# Mutating a nanobody against a Chitinophagaceae acetyltransferase

The target was an acetyltransferase from a Chitinophagaceae bacterium, possibly a single domain of it.

Target sequence: MIAANVTINPLAFIATGAICNTGCIVEHECAVGEFAHIGPGAVLCGNVKVGAGSFVGANAVIRQGVTIGNNAMIGAGAVVVKDVADGVTVVGVPAK

Starting nanobody (both chains numbered sequentially): QVQLVESGGGSAQPGGSLRLSCAVSGSLSSGFVVGWFRQAPGKQRELVARIYSRGGRPNYADSVKGRFTISRDNGWNTVYLQSNSLKPEDSAVYYCNVVDLLREREEDYIYWGQGTQVTVSS

The predicted pose of the binder on its target:
């Protein structure tokens, strides 16, 4: 599902059941896993990987090259600058 | 190194306006976010508004939608927060924040200003 005003740039891969919600930006070469949810207004910078079932909160920003594991949760407004392990919840600026 | 200097804070009456400025100096990549955060005494720092250098619409906290507008000059040398219809609940120290999203992994990708006080009388 890709909602209104979503930007998806070249070579990005959006897997089955994933949601790219209103106004989010998925930069080049990102991979969004099965049933992952990219929240409204969130930004995935280049070459970001979001694991299956993970939730990227509204307006969160994911730094270029970061890997987010499976079933992770990224808090609304968070800025993620390093990899996030499977099942982990991070919040804040920088996300921890 | 990026340096951020906020200005434009001060006192206002309820319903008034203030325009905050963040002077941005130093070198940024082509991909970064600039945000305004605020922190009232005894409360956690909260995101107020954020803008991404590579497009999209600005993001706002629900508490300020329709009242605050984030903007910038063409060169990203100054980022503004136009704060209208001010309420006592808007009283806080306001911080400018920059995150450089495209640099290679190094320390100091995240920059904060020193803050500017906004006080709205009750």
């Amino acid at each position: 599902m890709i909602a209104a005003n979503v930007t998806i740039n070249p070579l990005a891969f959006i897997a089955t059941g994933a949601i790219c919600n209103t106004g989010c930006i998925v930069e080049h070469e990102c991979a969004v896993g099965e049933f992952a949810h990219i929240g409204p207004g969130a930004v995935l910078c280049g070459n970001v990987k979001v694991g299956a079932g993970s939730f990227v909160g509204a307006n969160a920003v994911i730094r270029q090259g970061v890997t987010i594991g499976n079933n992770a949760m990224i808090g609304a407004g968070a800025v993620v600058v390093k990899d996030v392990a499977d099942g982990v919840t991070v919040v804040g600026v920088p996300a921890k | 190194q990026v340096q951020l200097v906020e200005s434009g804070g001060g006192s206002a009456q309820p319903g008034g306006s203030l325009r905050l400025s963040c002077a941005v100096s130093g070198s940024l990549s082509s991909g970064f976010v600039v945000g305004w955060f605020r922190q009232a005494p005894g409360k956690q720092r909260e995101l107020v508004a954020r803008i991404y250098s590579r497009g999209g619409r600005p993001n706002y906290a629900d508490s300020v939608k329709g009242r605050f507008t984030i903007s910038r000059d063409n060169g990203w040398n100054t980022v503004y927060l136009q704060s209208n219809s001010l309420k006592p609940e808007d009283s806080a120290v306001y911080y400018c924040n920059v995150v450089d999203l495209l640099r290679e992994r190094e320390e100091d990708y995240i920059y904060w200003g020193q803050g500017t006080q906004v006080t709205v009388s009750s």

All structures and binding outcomes here are computed predictions, with no affinity measurements behind them.

## Step 1: Positions 55, 99 and 103

When G to Y at position 55 (CDR2), V to I at position 99 and R to T at position 103 (both CDR3) were introduced, the predicted complex was far tighter. Glycine had only grazed target I25, whereas tyrosine lay against I25 and V43 and hydrogen-bonded to E27. Residue 99 moved from target V79 to P94, and residue 103 lost a backbone hydrogen bond to target R63. The tyrosine plausibly helped, but the pose also shifted and no mutation was isolated. All three entered the baseline.

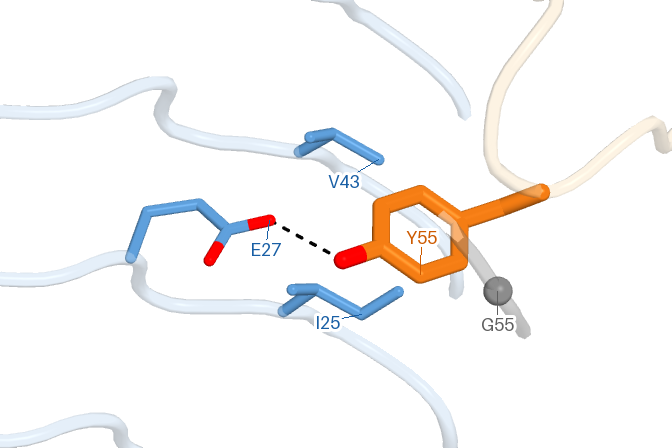
G to Y at position 55 near target I25, E27 and V43, with the old side chain gray, the new one orange and target residues blue. Here and below, any dashes link polar atoms that lie close in one sampled model; a bond that most other predictions lack is treated as absent in the text.

## Step 2: Position 50

R to Q at position 50 (CDR2) left the nanobody a weaker predicted binder. Arginine had rested against target G77 and hydrogen-bonded to the backbone of N59 and G77. Glutamine kept only the G77 bond, probably because it is shorter and has fewer donors. The baseline stood.

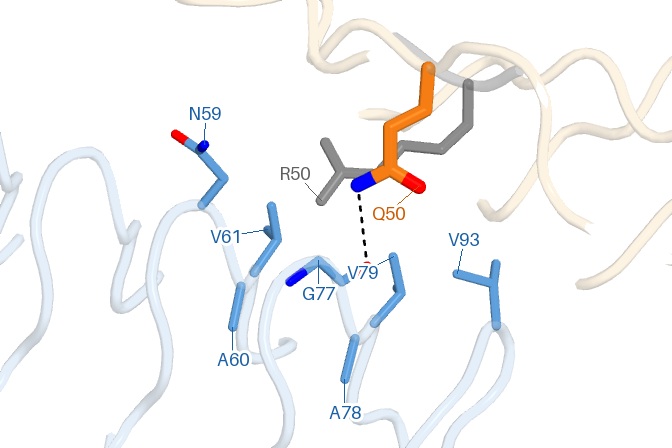
R to Q at position 50, near target N59, G77 and V79.

## Step 3: Positions 102 and 105

With L to N at position 102 and R to Q at position 105, both in CDR3, modelled engagement waned sharply. Leucine had covered target C45 and Q64 and made a backbone hydrogen bond to Q64, while the polar asparagine found no stable partner. Residue 105 lost its backbone bond to target R63. Either loss could have loosened the loop, and the pair was dropped.

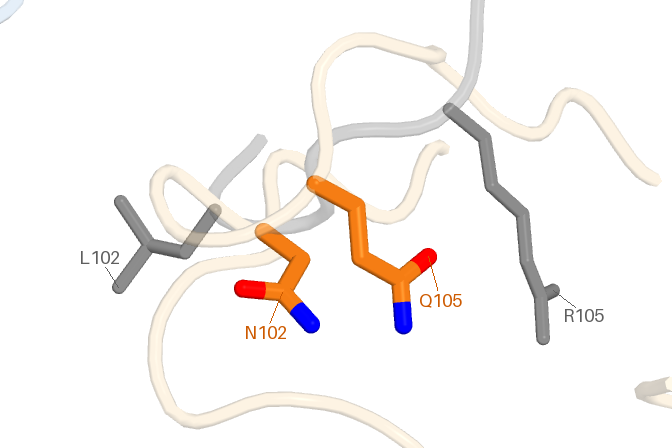
L to N at position 102 and R to Q at position 105, with the old binder overlaid on the new pose and no target residue close enough to draw.

## Step 4: Positions 52 and 54

When Y to F at position 52 and R to E at position 54 were introduced into CDR2, the predicted complex was weaker. Phenylalanine preserved tyrosine's contacts with target V43 and V61. Glutamate, however, replaced a salt bridge to target E27 with neighboring negative charges, making it the likelier cause. Neither mutation was kept.

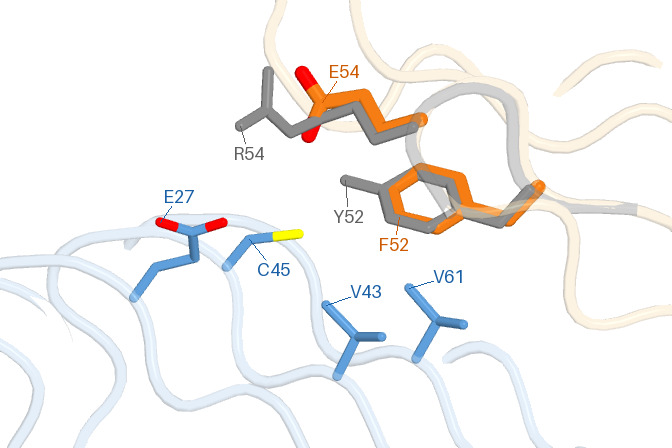
Y to F at position 52 and R to E at position 54, near target E27, V43 and V61.

## Step 5: Positions 50, 55 and 102

R to E at position 50, Y to D at position 55 and L to Q at position 102 left the nanobody a far weaker predicted binder. Glutamate could not donate arginine's hydrogen bonds to the target backbone. Aspartate lost tyrosine's hold on target I25, V43 and E27, and glutamine merely brushed target C45 and Q64. With several sites disrupted together, blame could not be divided. The baseline was unchanged.

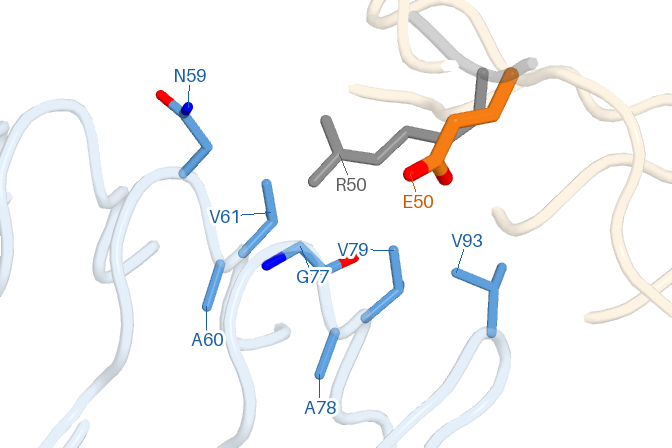
R to E at position 50, near target N59, G77, V79 and V93.

## Step 6: Position 52

With Y to K at position 52, predicted engagement fell steeply. The aromatic ring had sat against target V43 and V61, a nonpolar surface that would be expected to suit a charged lysine poorly. The variant could not be placed reliably on the target, so its contacts were unknown. Tyrosine stayed.

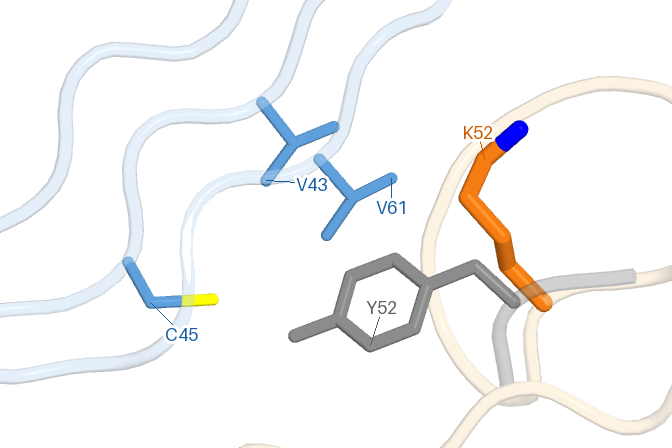
Y to K at position 52, near target V43, C45 and V61.

## Step 7: Position 54

When R to G at position 54 was introduced, the modelled complex was weaker. The salt bridge to target E27 disappeared, and binder Y55 also lost its contacts with E27 and V43. Together with step 4, this suggested that arginine helped secure CDR2 beside the target's acid. It was retained.

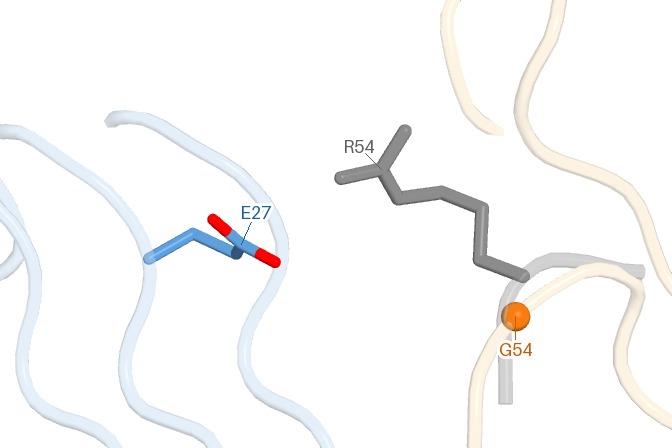
R to G at position 54, near target E27.

## Step 8: Positions 99 and 110

I to S at position 99 and I to M at position 110, both in CDR3, left the nanobody a much weaker predicted binder. The small, polar serine gave up isoleucine's contact with target P94. Methionine reached target V79, V93 and P94, where its predecessor had only skimmed P94. But the pose shifted, and binder V33 and framework L47 lost contact with target V79 and V93, respectively. The new packing apparently did not compensate, and both mutations were discarded.

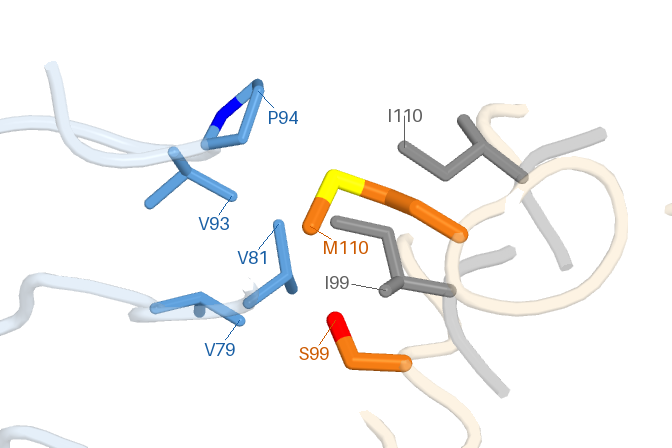
I to S at position 99 and I to M at position 110, near target V79, V93 and P94.

## Step 9: Positions 57 and 59

With R to L at position 57 and N to L at position 59, both in CDR2, predicted engagement persisted about unchanged. Residue 57 remained marginal, near target G41. Binder L59 sat more closely against target N59 and G77 than asparagine had, while binder R50 lost its packing against G77. That may have been an even trade, and the baseline stood.

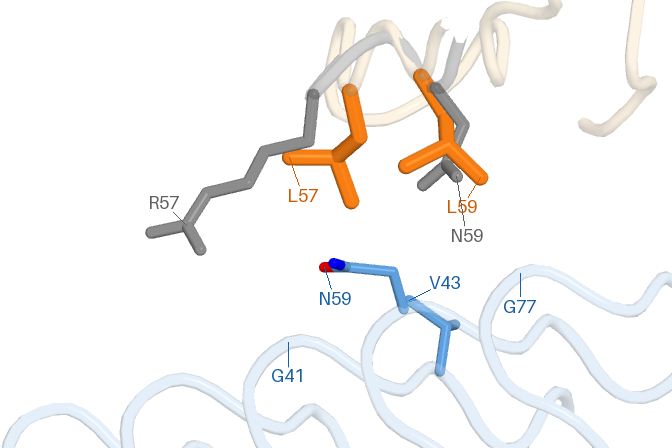
R to L at position 57 and N to L at position 59, near target G41, V43, N59 and G77.

## Step 10: Positions 102 and 110

When L to I at position 102 and I to V at position 110 were introduced, the predicted complex was weaker. Isoleucine kept leucine's contacts with target C45 and Q64, and the shorter valine lost only a faint touch on target P94. These small differences did not clearly explain the result. Neither mutation was carried forward.

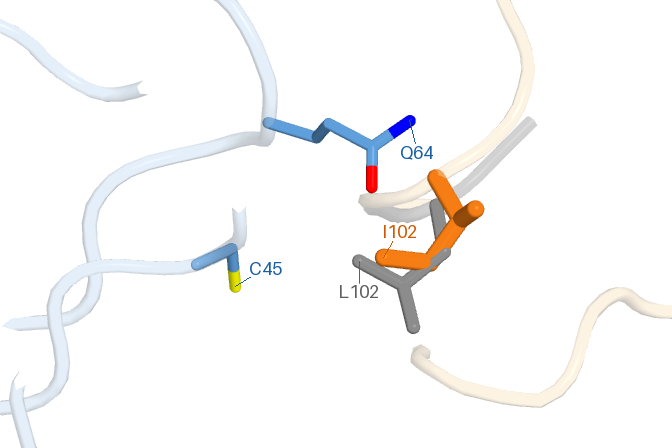
L to I at position 102, near target C45 and Q64.

## Step 11: Positions 50, 59 and 109

R to Q at position 50, N to R at position 59 and Y to S at position 109 (CDR3) left the nanobody about an equally good predicted binder. Residue 50 lost its hydrogen bonds to the target backbone, but the new R59 bonded to target G77 and lay against it. Serine gave up most of tyrosine's contact with target R63 and V81. Since glutamine at 50 had hurt on its own, R59 may have stood in for the missing arginine. The baseline was kept.

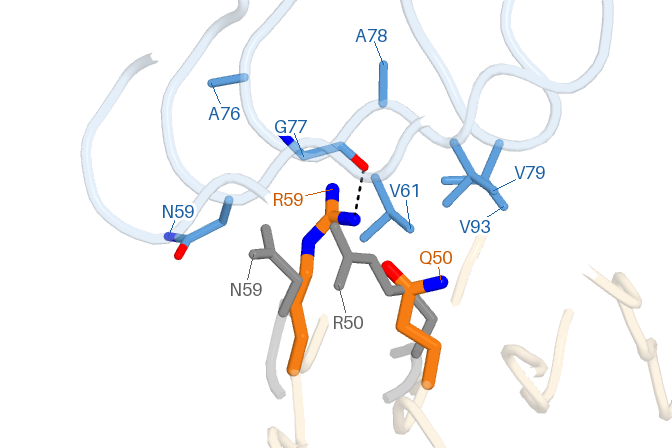
R to Q at position 50 and N to R at position 59, near target N59, G77 and V79.

## Step 12: Position 102

With L to F at position 102, modelled engagement waned. Phenylalanine still met target C45 and Q64, but the backbone hydrogen bond to Q64 was gone. Neighboring binder L101 also lost its Q64 bond and its contacts with target C45 and V61. The bulkier ring probably displaced the loop, and leucine stayed.

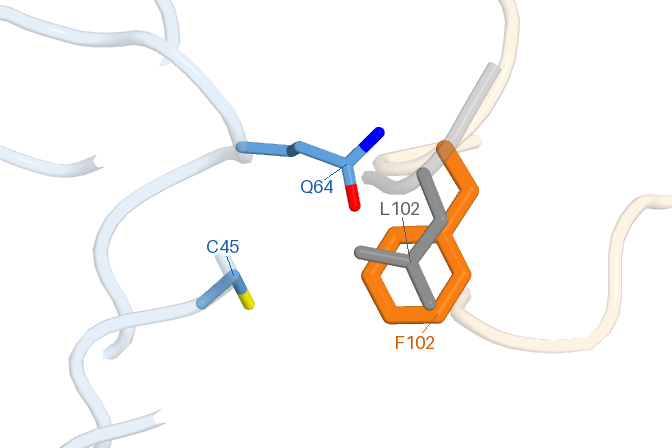
L to F at position 102, near target C45 and Q64.

## Step 13: Positions 33 and 55

When V to I at position 33 (CDR1) and Y to G at position 55 were introduced, the predicted complex was weaker. Isoleucine touched target V79 just as valine had. Glycine abandoned target I25, V43 and E27, and binder R54 lost its salt bridge too. This mirrored step 7, suggesting that R54 and Y55 supported each other. The pair was rejected.

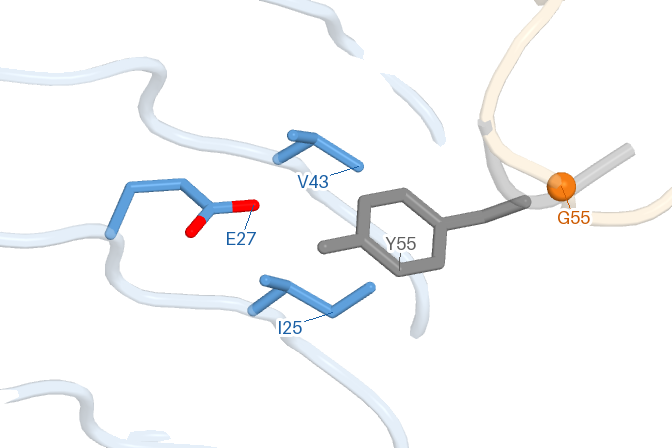
Y to G at position 55, near target I25, E27 and V43.

## Step 14: Positions 57 and 109

R to D at position 57 and Y to F at position 109 left the nanobody a stronger predicted binder. Arginine had hardly reached target G41 and N59, and aspartate made no lasting contact. Phenylalanine lay against target R63 and V81 as tyrosine had, so the hydroxyl seemed dispensable. The contacts did not explain the gain. Both mutations joined the baseline.

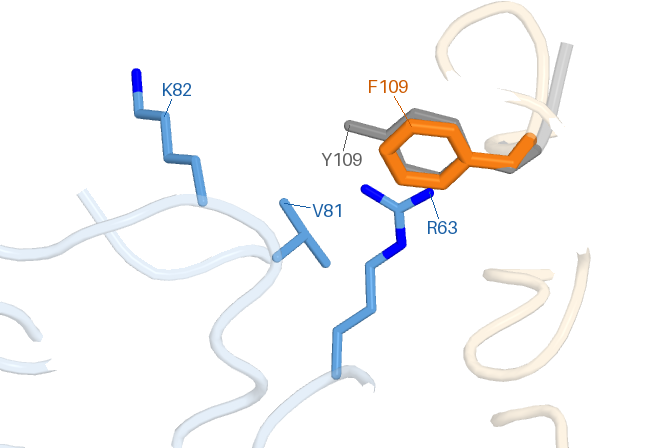
Y to F at position 109, near target R63, V81 and K82.

## Step 15: Positions 55, 103 and 109

With Y to R at position 55, T to R at position 103 and F to Y at position 109, predicted engagement dropped sharply. R55 touched target I25 and bonded to the backbone of G23, but lost V43 and E27. The backbone bond of residue 103 moved from target Q64 to R63, and binder L102 and R105 lost theirs. Residue 109 kept its partners. Losing Y55 plausibly contributed, though two reversions came with it. The baseline held.

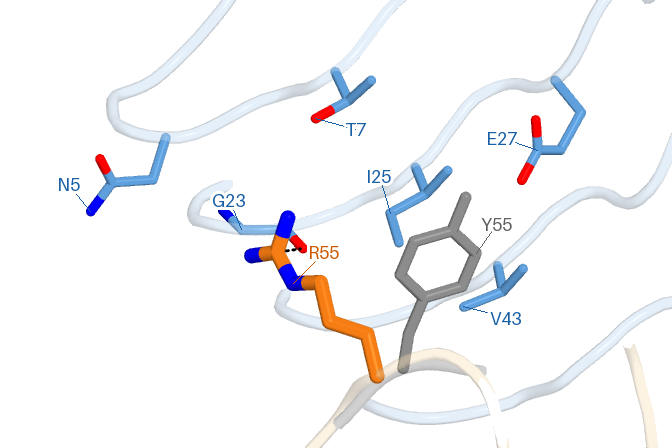
Y to R at position 55, near target G23, I25, E27 and V43.

## Step 16: Positions 103, 105 and 110

When T to D at position 103, R to Y at position 105 and I to F at position 110 were introduced, the modelled complex was weaker. Aspartate made a backbone bond to target R63 instead of Q64, with no salt bridge, while residue 105 lost its R63 bond. Phenylalanine settled against target P94 as binder I99 lost that contact, perhaps just replacing it. None was kept.

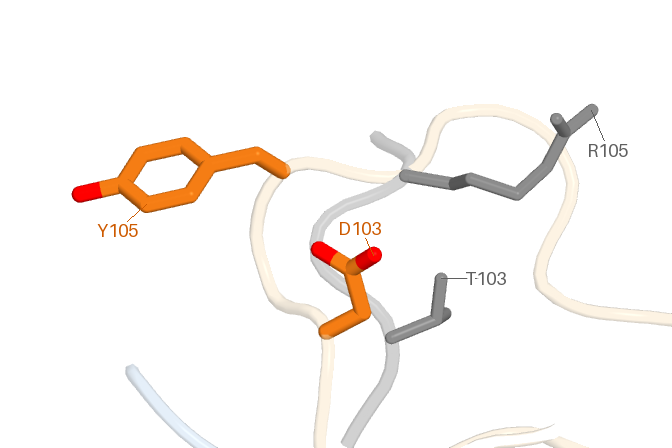
T to D at position 103 and R to Y at position 105, with no target residue close enough to draw.

## Step 17: Position 101

L to M at position 101 (CDR3) left the nanobody a stronger predicted binder. Leucine had contacted target C45, V61, R63 and V79. Methionine exchanged C45 for I62 and made a backbone-to-backbone hydrogen bond with Q64, while binder D100 and T103 gained backbone bonds to target R63. The flexible, unbranched side chain probably let the loop seat better. It entered the baseline.

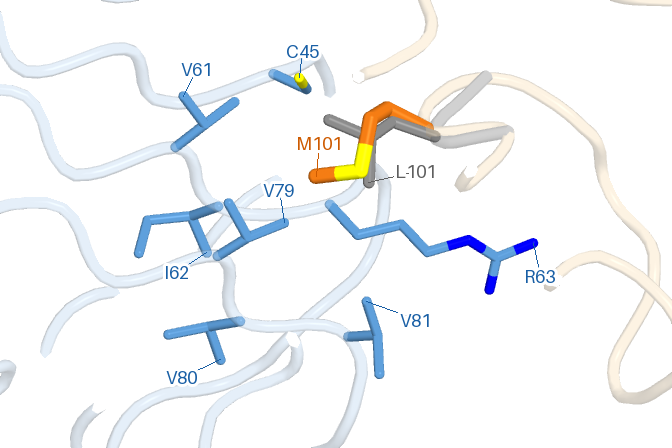
L to M at position 101, near target C45, V61, I62, R63 and V79.

## Step 18: Positions 52 and 54

With Y to E at position 52 and R to Q at position 54, predicted engagement waned severely. The mutations removed the ring that had covered target V43 and V61 and the charge that had paired with target E27. No reliable pose emerged, as with the other charged residue tried at 52. Both were discarded.

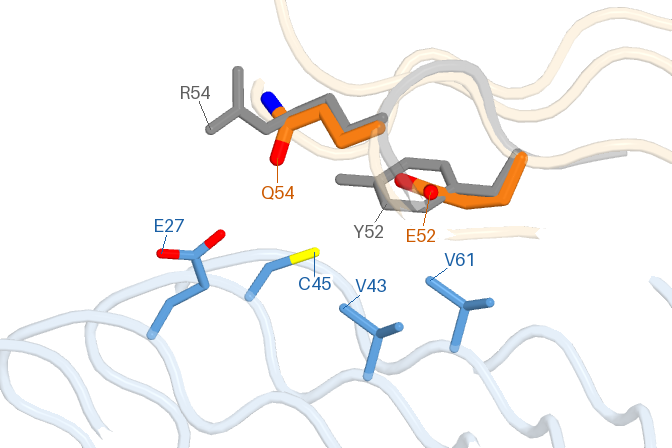
Y to E at position 52 and R to Q at position 54, with the variant overlaid on the earlier pose near target E27, V43 and V61.

## The final design

The best design came from step 17 and carried Y55, D57, I99, M101, T103 and F109. It was predicted to bind far better than the starting nanobody, with a confidently modelled interface.

Final sequence: QVQLVESGGGSAQPGGSLRLSCAVSGSLSSGFVVGWFRQAPGKQRELVARIYSRYGDPNYADSVKGRFTISRDNGWNTVYLQSNSLKPEDSAVYYCNVIDMLTEREEDFIYWGQGTQVTVSS

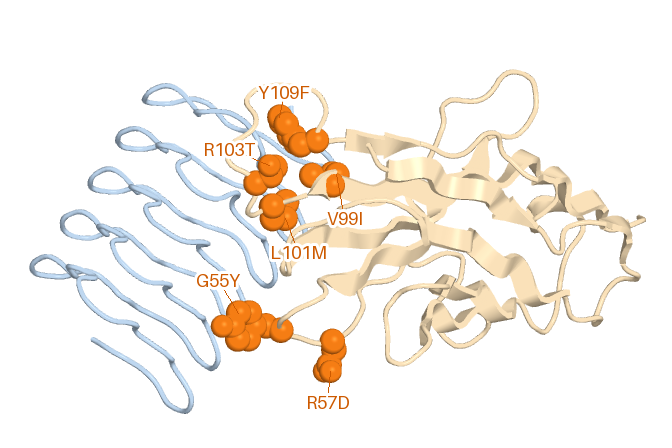
The final complex, with the target pale blue, the binder pale orange and side chains that differ from the start as orange spheres.

## What this target wants

In CDR2, the predictions favored an aromatic ring at 52 over target V43 and V61, arginine at 54 paired with target E27, and tyrosine at 55 covering target I25 and V43 while bonding to E27. They also favored an arginine reaching the target backbone around G77, supplied by position 50 or possibly 59.

In CDR3, they favored nonpolar side chains that fit while preserving backbone hydrogen bonds to target R63 and Q64: methionine at 101 against target V61, I62 and V79, and leucine at 102 against target C45. Isoleucine at 99 by target P94, phenylalanine at 109 by target R63 and V81, and retaining R105 had less direct support, since these were never tested alone. Binder V33 and framework F37 and L47 completed the nonpolar contact at target V79 and V93.

The predictions disfavored charge at 52, losing arginine at 54 or tyrosine at 55, and a bulky ring at 102. Variants with polar residues at 99 or 102 also fared poorly, and larger side chains at 110 added contacts without any predicted gain in the combinations tried.